Nanobody substitutions against a Thermaceae PepSY domain-containing protein

The target was a PepSY domain-containing protein from Thermaceae, possibly a single domain of it: MLEVKEAVRIAMDYIQSLYSEKQLPELRLEEVELTPDNQFWEVTLSFVVREPTAYLSLGEAARTREYKVFRINAETGQVQSMKIRRF

The starting nanobody (VHH), numbered sequentially along the chain rather than by an antibody scheme, was: QVKLEESGGGSVQTGGSLRLTCAASGRPISDFAVGWFRQAPGKEREFVSGIYWTGKTLGYADSVKGRFTISRDNAKNTVDLQMNSLKPEDTAIYYCAARFYAAGDTSPSRFKYWGQGTQVTVSS

Computed backbone of the complex, before any changes:
């Protein structure tokens, strides 16, 4: 079984292979879980997103965080999916 | 998959110290964030302190800040809670609990693996 630290590294490498550093400000590890059947690691990463503002008179553009959950095969390390995680 | 066992509990006078140890088997303790929880008679289980796999603190309950220190020793496969300046209100069963990484969440429901608990009694 893939170690938890390796699953985190795989998720980090994967998202950084798709996005530039400027697109991932304050990239951070949020959560790691193992699926109940032990087949996948689920790694959640987040980063800051600057929202386009339609209400400039209300102040600065809002800053939010986007959350991505990575499902990683616990035996092979293959990234099965990267999806937006909503709460 | 991981078994947790607490030790180091016992009786001590007010102002005394105890060191609790959470020993892991089955998986390395380094895979987990570890929390200490306590439950006094008639009360709900409450978060005391936690530590990430990196060694950074997950936090301390306000009632124990400055008196308790959490630490981990991956070579010994343990997480310890050093409890100084003990008070009668610290009397409780202390539980070690583990989860894979999660930022900032200290709810007992987020921890999947639990030890059996160790009694700490602080006499006045």
């Amino acid at each position: 079984m893939l170690e938890v630290k390796e699953a985190v590294r795989i998720a980090m490498d994967y998202i950084q292979s798709l996005y530039s550093e400027k697109q991932l400000p304050e990239l951070r590890l949020e959560e790691v879980e193992l699926t109940p059947d032990n087949q996948f690691w689920e790694v959640t990463l987040s980063f800051v997103v600057r929202e386009p503002t339609a209400y400039l008179s209300l102040g600065e553009a809002a800053r939010t965080r986007e959350y991505k959950v990575f499902r990683i095969n616990a035996e092979t390390g293959q990234v099965q999916s990267m999806k937006i995680r909503r709460f | 998959q991981v078994k947790l066992e607490e030790s180091g509990g016992g009786s001590v006078q007010t102002g005394g110290s105890l060191r609790l140890t959470c020993a892991a088997s089955g998986r390395p303790i380094s895979d987990f964030a570890v929390g200490w929880f306590r439950q006094a008679p008639g009360k709900e289980r409450e978060f005391v302190s936690g530590i990430y796999w990196t060694g950074k603190t997950l936090g301390y309950a306000d009632s124990v800040k400055g008196r308790f220190t959490i630490s981990r020793d991956n070579a010994k496969n343990t997480v310890d809670l050093q409890m100084n300046s003990l008070k009668p209100e610290d009397t409780a069963i202390y539980y070690c609990a583990a989860r894979f990484y999660a930022a900032g969440d200290t709810s007992p429901s987020r921890f999947k693996y639990w030890g059996q608990g160790t009694q700490v009694t602080v006499s006045s």

None of these nanobodies was made or assayed, so every structure and binding effect described here is a computed prediction.

The first variant carried Arg110Pro in the nanobody's CDR3. The starting design had no reliable placement on the target, so no contacts could be assigned to Arg110. The variant was a poorer predicted binder, and it also lacked a dependable pose. Proline removes a positive charge and restricts the backbone, but there was no interface to show whether either mattered. The starting design remained the parent sequence, the one on which the next substitution was made.

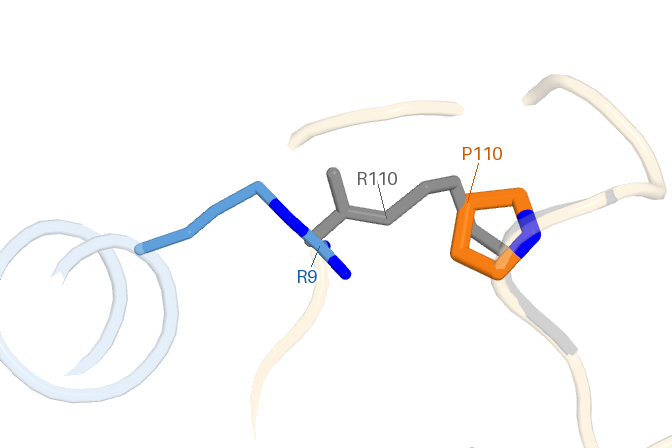
Arg110Pro near target Arg9, with the old binder laid onto the new pose, the old side chain in gray, the new one in orange and target residues in blue. These views use one predicted model apiece and draw its polar contacts as dashes; the text goes by what most predictions agree on, which may be fewer bonds.

Next came Phe100Tyr, also in CDR3, where the phenylalanine likewise had no assignable contacts. This substitution was computed to be favorable, and the variant became the parent sequence. The nanobody now took up a defined position, with Tyr100 resting against target Val4, Val32 and Trp41. Tyrosine keeps an aromatic ring suited to that hydrophobic patch and adds a hydroxyl, although the contacts did not reveal why the hydroxyl helped.

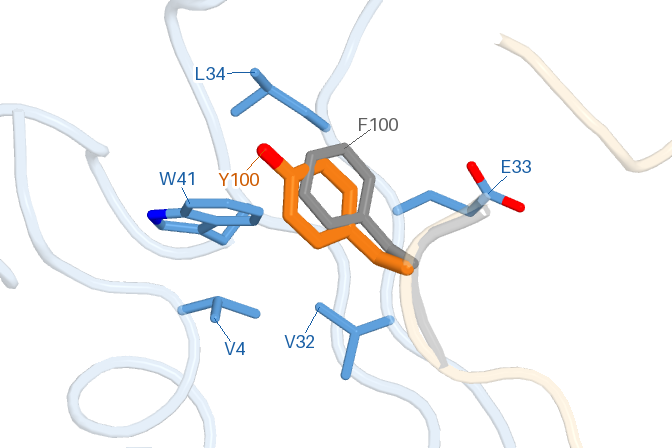
Phe100Tyr with target Val4, Val32, Glu33, Leu34 and Trp41.

In CDR2, Trp53Tyr replaced a tryptophan that lay against Val4 and Lys5 on a target helix. The result was a poorer predicted binder, and the substitution was not kept. The nanobody could no longer be placed with confidence. One possibility is that, in this particular parent sequence, the pose depended on the broad surface of the indole ring.

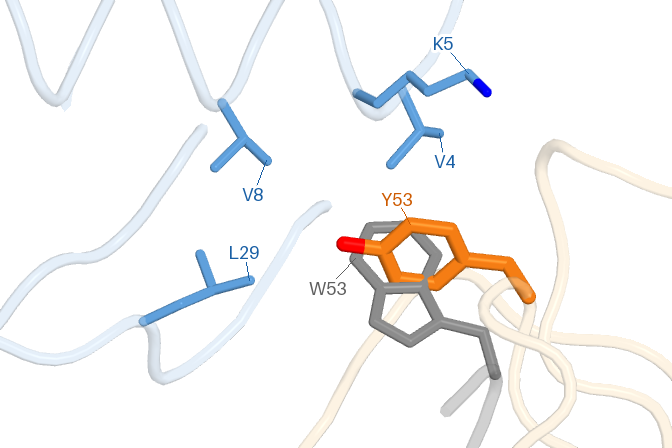
Trp53Tyr with target Val4, Lys5, Val8 and Leu29.

Ala102Ser altered a CDR3 residue that only grazed the target's Glu30 and Glu31. It was computed to be about neutral, and the parent sequence stayed as it was. Serine made the same marginal contact as alanine, probably because both are too short to engage the glutamates.

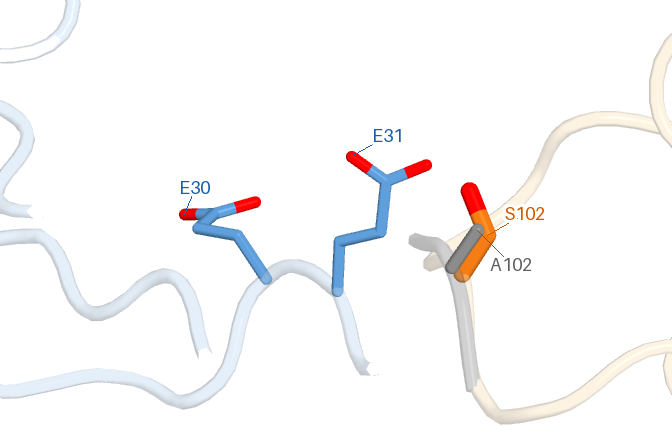
Ala102Ser with target Glu30 and Glu31.

The neighboring substitution Tyr101Met replaced a residue that lay along a target strand, touching Leu29, Glu30 and Val32 and forming a main-chain hydrogen bond with the backbone of Val32. The variant was a poorer predicted binder and was dropped. No trustworthy pose remained. Methionine can form the same backbone bond in principle, so the loss suggested that the side chain helped hold the loop against the strand.

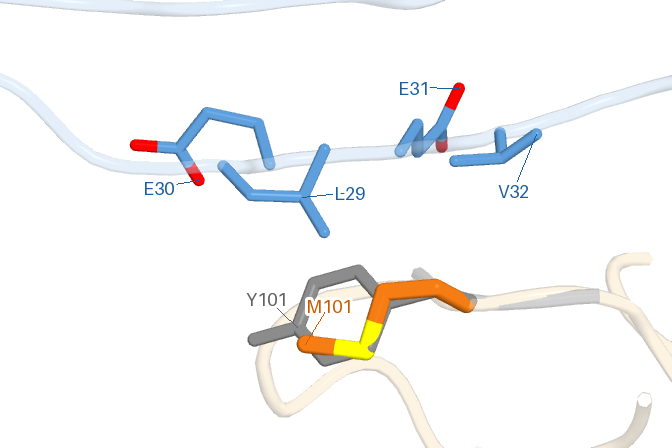
Tyr101Met with target Leu29, Glu30, Glu31 and Val32.

Ala102Arg returned to the alanine at the fringe of target Glu30 and Glu31. This variant was a much better predicted binder and became the parent sequence. Arg102 lay against Glu31 and formed a salt bridge with it. The likely explanation is that arginine had both the reach and the positive charge to use this acidic stretch. It also came close to the target's similarly charged Arg85, which evidently did not cancel the gain.

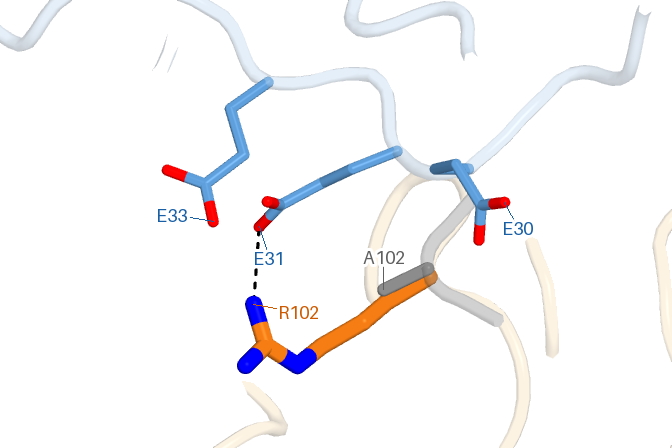
Ala102Arg with target Glu30, Glu31 and Glu33.

Trp53Tyr was then made in the parent sequence containing Arg102, where the tryptophan still touched target Val4 and Lys5. Here it was computed to be favorable, and it was carried forward. Tyr53 kept both contacts and also reached target Leu29. In CDR1, Arg27 settled against target Met1, and Asp31 gained a hydrogen bond to the backbone of target Val4. Arg102 lost its packing against target Glu31 but retained the salt bridge.

The same substitution had therefore gone opposite ways in parent sequences differing only at position 102. Plausibly, once the salt bridge secured CDR3, the smaller ring could let CDR1 approach the target without the pose being lost. A substitution rejected in a loosely anchored design can be worth revisiting.

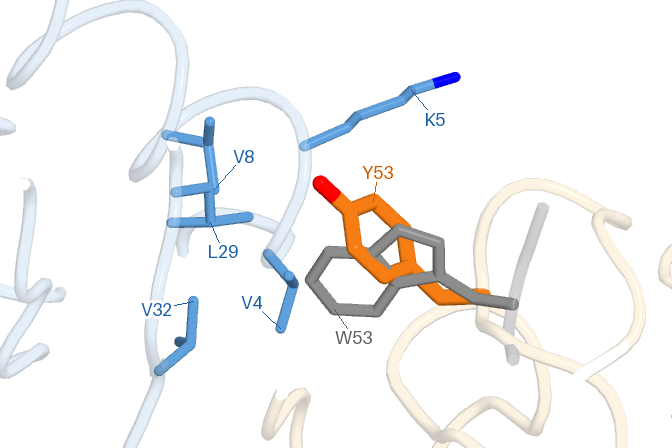
Trp53Tyr with target Val4, Lys5, Val8, Leu29 and Val32.

The next variant combined Tyr53Ala with Arg102Tyr. Tyr53 had been touching target Val4, Lys5 and Leu29, while Arg102 bridged to Glu31 and sat near Arg85. Together the substitutions were computed to be strongly unfavorable, and neither was kept. Ala53 made no consistent contact, and Tyr102 leaned on target Glu31 with no charge to pair with it. The nanobody also lost the hydrogen bond from its Asp31 and the contact between its Tyr101 and target Glu31. New packing of Tyr100 on target Val32 and of Ala103 on target Glu30 did not compensate. Losing the ring and losing the salt bridge could both have hurt, but their shares could not be separated.

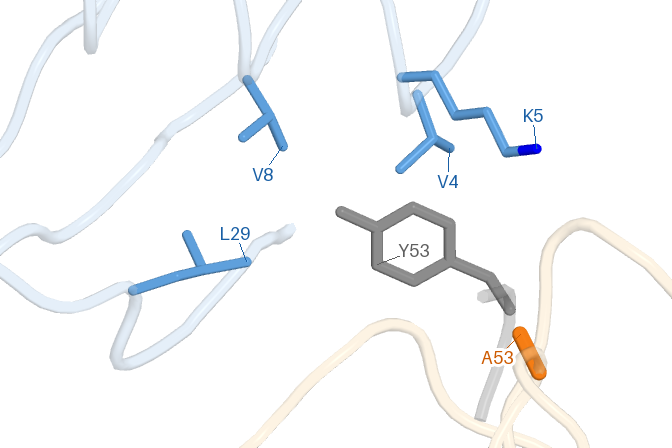
Tyr53Ala with target Val4, Lys5, Val8 and Leu29.

Tyr100Ile exchanged a ring that by now contacted target Val4, Glu33, Leu34 and Trp41 for a branched aliphatic side chain. It gave a much poorer predicted binder, so Tyr100 stayed. The complex no longer had a well-defined arrangement. Hydrophobicity alone seemed insufficient here, and since phenylalanine had also failed to give a clear pose earlier, the patch may suit tyrosine's combination of a flat ring and a polar tip.

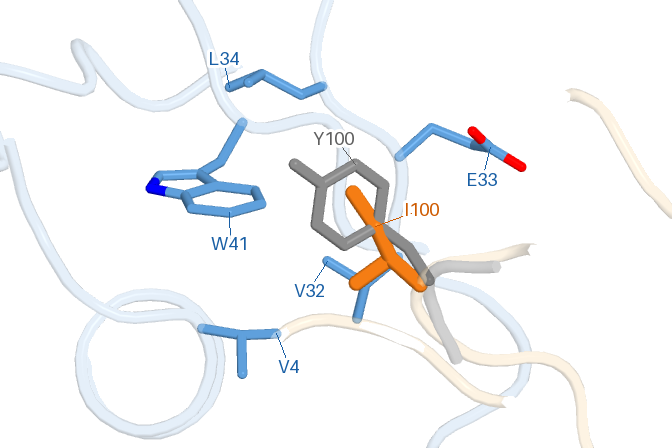
Tyr100Ile with target Val4, Val32, Glu33, Leu34 and Trp41.

Arg102Asp reversed the charge of the residue that paired with target Glu31 near Arg85. The change was computed to be strongly unfavorable and was discarded. No reliable pose was found. Aspartate would both remove the salt bridge and bring a negative charge toward the target's glutamates, consistent with the idea that this position benefits from a long, positive side chain.

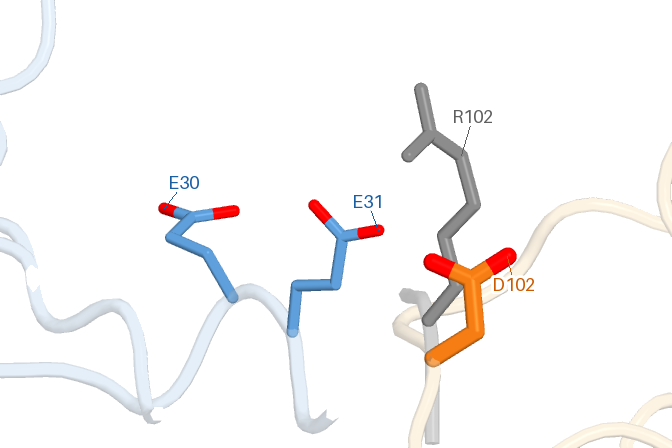
Arg102Asp with target Glu30 and Glu31, the variant laid onto the earlier design's pose.

With Tyr101Glu, the residue replaced was the tyrosine that now covered target Leu29, Glu30, Glu31 and Val32 and was bonded backbone to backbone with Val32. This was a much poorer predicted binder, and the parent sequence was unchanged. The variant had no dependable placement. Giving up the tyrosine's fit was probably costly in itself, and repulsion from the target's glutamates may have added to the cost.

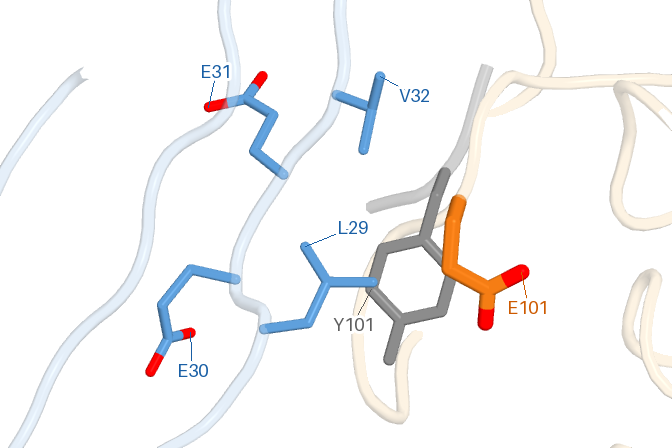
Tyr101Glu with target Leu29, Glu30, Glu31 and Val32.

Asp31Val and Tyr101His were introduced together. The nanobody's Asp31 had touched target Glu3 and Val4 and hydrogen bonded to the Val4 backbone, while Tyr101 lay along the strand from Leu29 to Val32. The pair was computed to be strongly unfavorable and was not retained. The pose again became uncertain. A valine side chain cannot hydrogen bond, and histidine offers a smaller, more polar ring than tyrosine, so either could have been responsible.

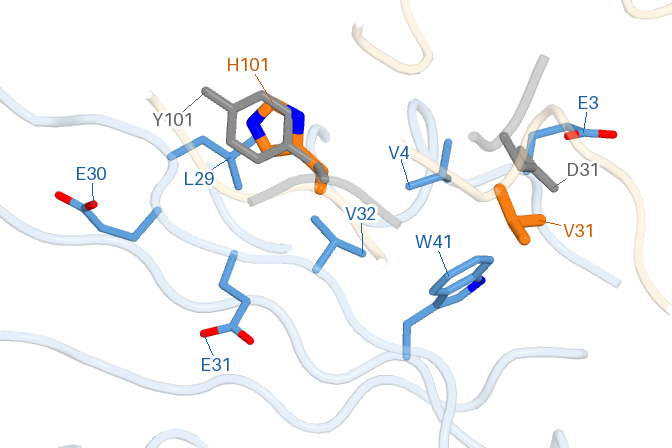
Tyr101His and Asp31Val with target Glu3, Val4, Leu29, Glu30, Glu31, Val32 and Trp41.

Tyr101Leu put a nonpolar, nonaromatic side chain in place of the same strand-covering tyrosine. A much poorer predicted binder resulted, and it was set aside. It could not be positioned reliably on the target. As with methionine, simply being hydrophobic did not appear to reproduce what tyrosine did against Leu29 and Val32.

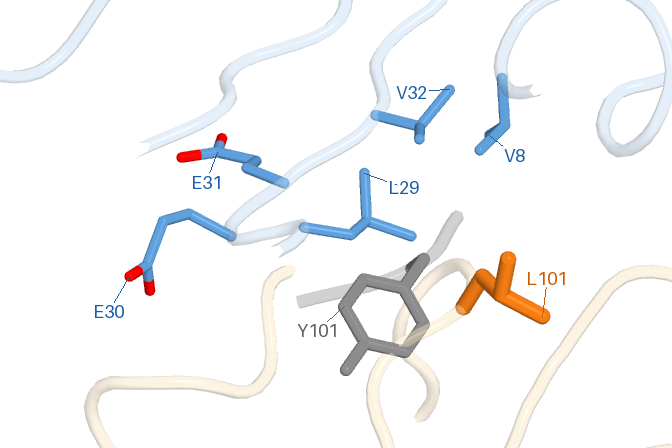
Tyr101Leu with target Val8, Leu29, Glu30, Glu31 and Val32.

Another variant paired Asp31Asn with Ala33Asp, both in CDR1. Asp31 had been against target Glu3 and Val4, bonded to the backbone of the latter, whereas Ala33 had no persistent target contact. The combination was computed to be favorable, and both substitutions entered the parent sequence. Asn31 preserved the aspartate's contacts and added a hydrogen bond to target Glu3, while the nanobody's Asp33 stayed out of steady contact. Replacing a carboxylate beside a glutamate with a neutral amide that can donate a hydrogen bond is a reasonable explanation. Neither substitution was tried alone, however, and an indirect effect of Asp33 remained possible.

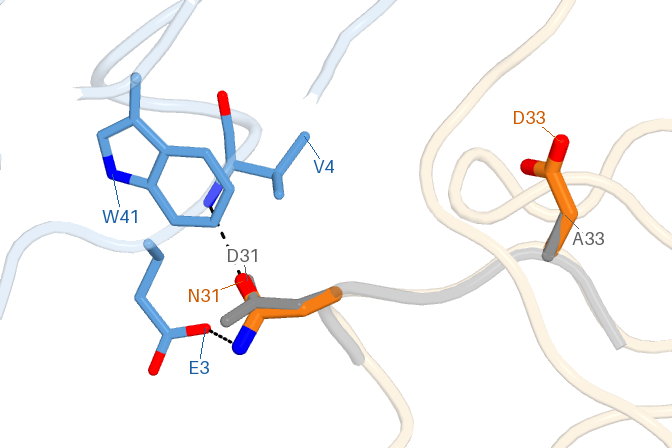
Asp31Asn and Ala33Asp with target Glu3, Val4 and Trp41.

Tyr101Trp enlarged the ring that lay over target Leu29 through Val32, at the site of the main-chain bond to Val32. The variant was a much poorer predicted binder and was not carried forward. Yet Trp101 kept all of that packing and the main-chain bond, and it added hydrogen bonding to the backbone of target Leu29 and Glu30. The contacts did not explain this result. The bulkier ring may have strained the fit, and a richer set of contacts did not ensure a better prediction.

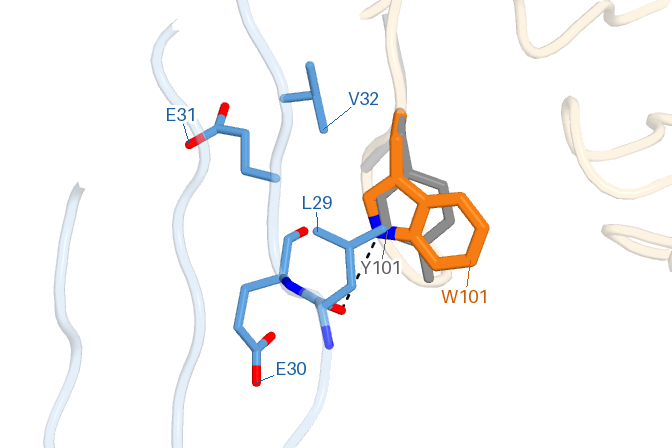
Tyr101Trp with target Leu29, Glu30, Glu31 and Val32.

Tyr101Gln placed a flexible, neutral amide where tyrosine had packed along that strand and paired with the backbone of target Val32. It was computed to be strongly unfavorable, leaving the parent sequence in place. There was no convincing pose. Because glutamine fared badly without carrying a charge, repulsion was unlikely to be the whole explanation for the earlier glutamate result.

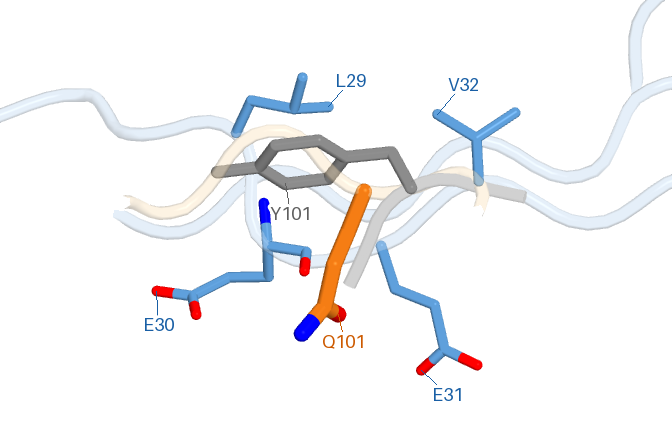
Tyr101Gln with target Leu29, Glu30, Glu31 and Val32.

Tyr101Thr swapped the tyrosine spanning target Leu29 to Val32 for a small, beta-branched residue. This was a poorer predicted binder, though by less than the tryptophan and glutamine variants, and it was not kept. Thr101 retained the main-chain bond and packing with target Val32 but lost Leu29, Glu30 and Glu31. Threonine's preference for extended backbone conformations may have preserved the strand pairing, while its side chain was too short to cover the rest.

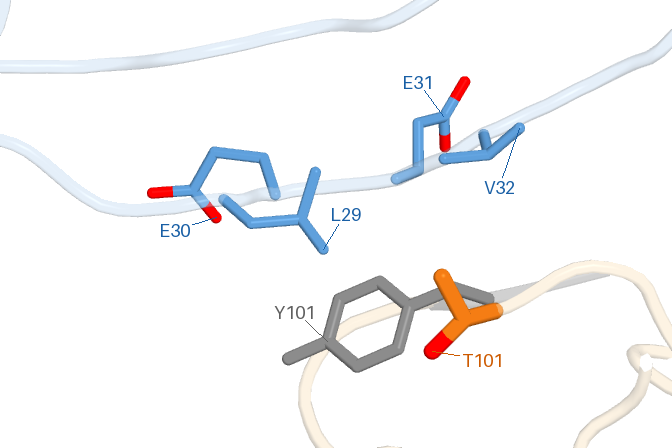
Tyr101Thr with target Leu29, Glu30, Glu31 and Val32.

The best design overall carried Asp31Asn, Ala33Asp, Trp53Tyr, Phe100Tyr and Ala102Arg. It was a much better predicted binder than the starting nanobody and had a confidently modelled interface. Its sequence was: QVKLEESGGGSVQTGGSLRLTCAASGRPISNFDVGWFRQAPGKEREFVSGIYYTGKTLGYADSVKGRFTISRDNAKNTVDLQMNSLKPEDTAIYYCAARYYRAGDTSPSRFKYWGQGTQVTVSS

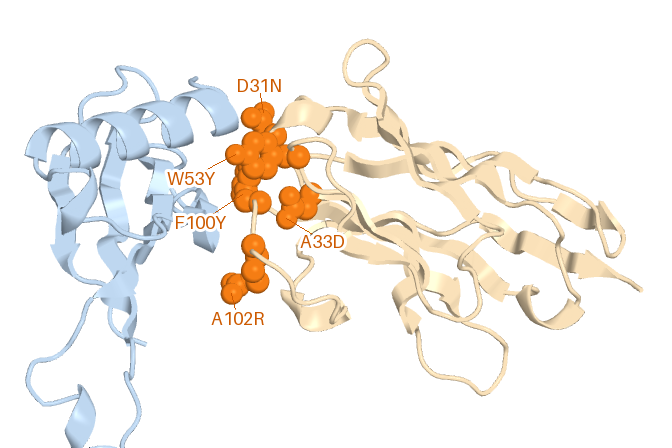
The whole final complex, with the target in pale blue, the nanobody in pale orange and side chains that differ from the start as orange spheres.

Taken together, the predictions favored a binder whose CDR3 ran along the target's acidic strand and reached the hydrophobic patch beside it. Tyrosine was preferred at nanobody position 100, against target Val4, Val32, Glu33, Leu34 and Trp41. At position 101, tyrosine covered target Leu29 through Val32 and bonded to the Val32 backbone, and no replacement matched it. Position 102 favored a long, positive side chain, with arginine forming a salt bridge to target Glu31. The nanobody's Ala103 extended the main-chain pairing to target Glu30.

Around the target's N-terminus and helix, the predictions favored an aromatic residue at nanobody position 53, with tyrosine preferred over tryptophan only once Arg102 was present. Asparagine at position 31, introduced alongside Asp33, hydrogen bonded to target Glu3 and the Val4 backbone, and the nanobody's Arg27 rested on target Met1. The changes the predictions argued against were acidic residues at nanobody positions 101 or 102, an aliphatic residue such as isoleucine at 100, removing the ring at 53 together with the charge at 102, and exchanging Tyr101 for any of the residues tried, larger or smaller.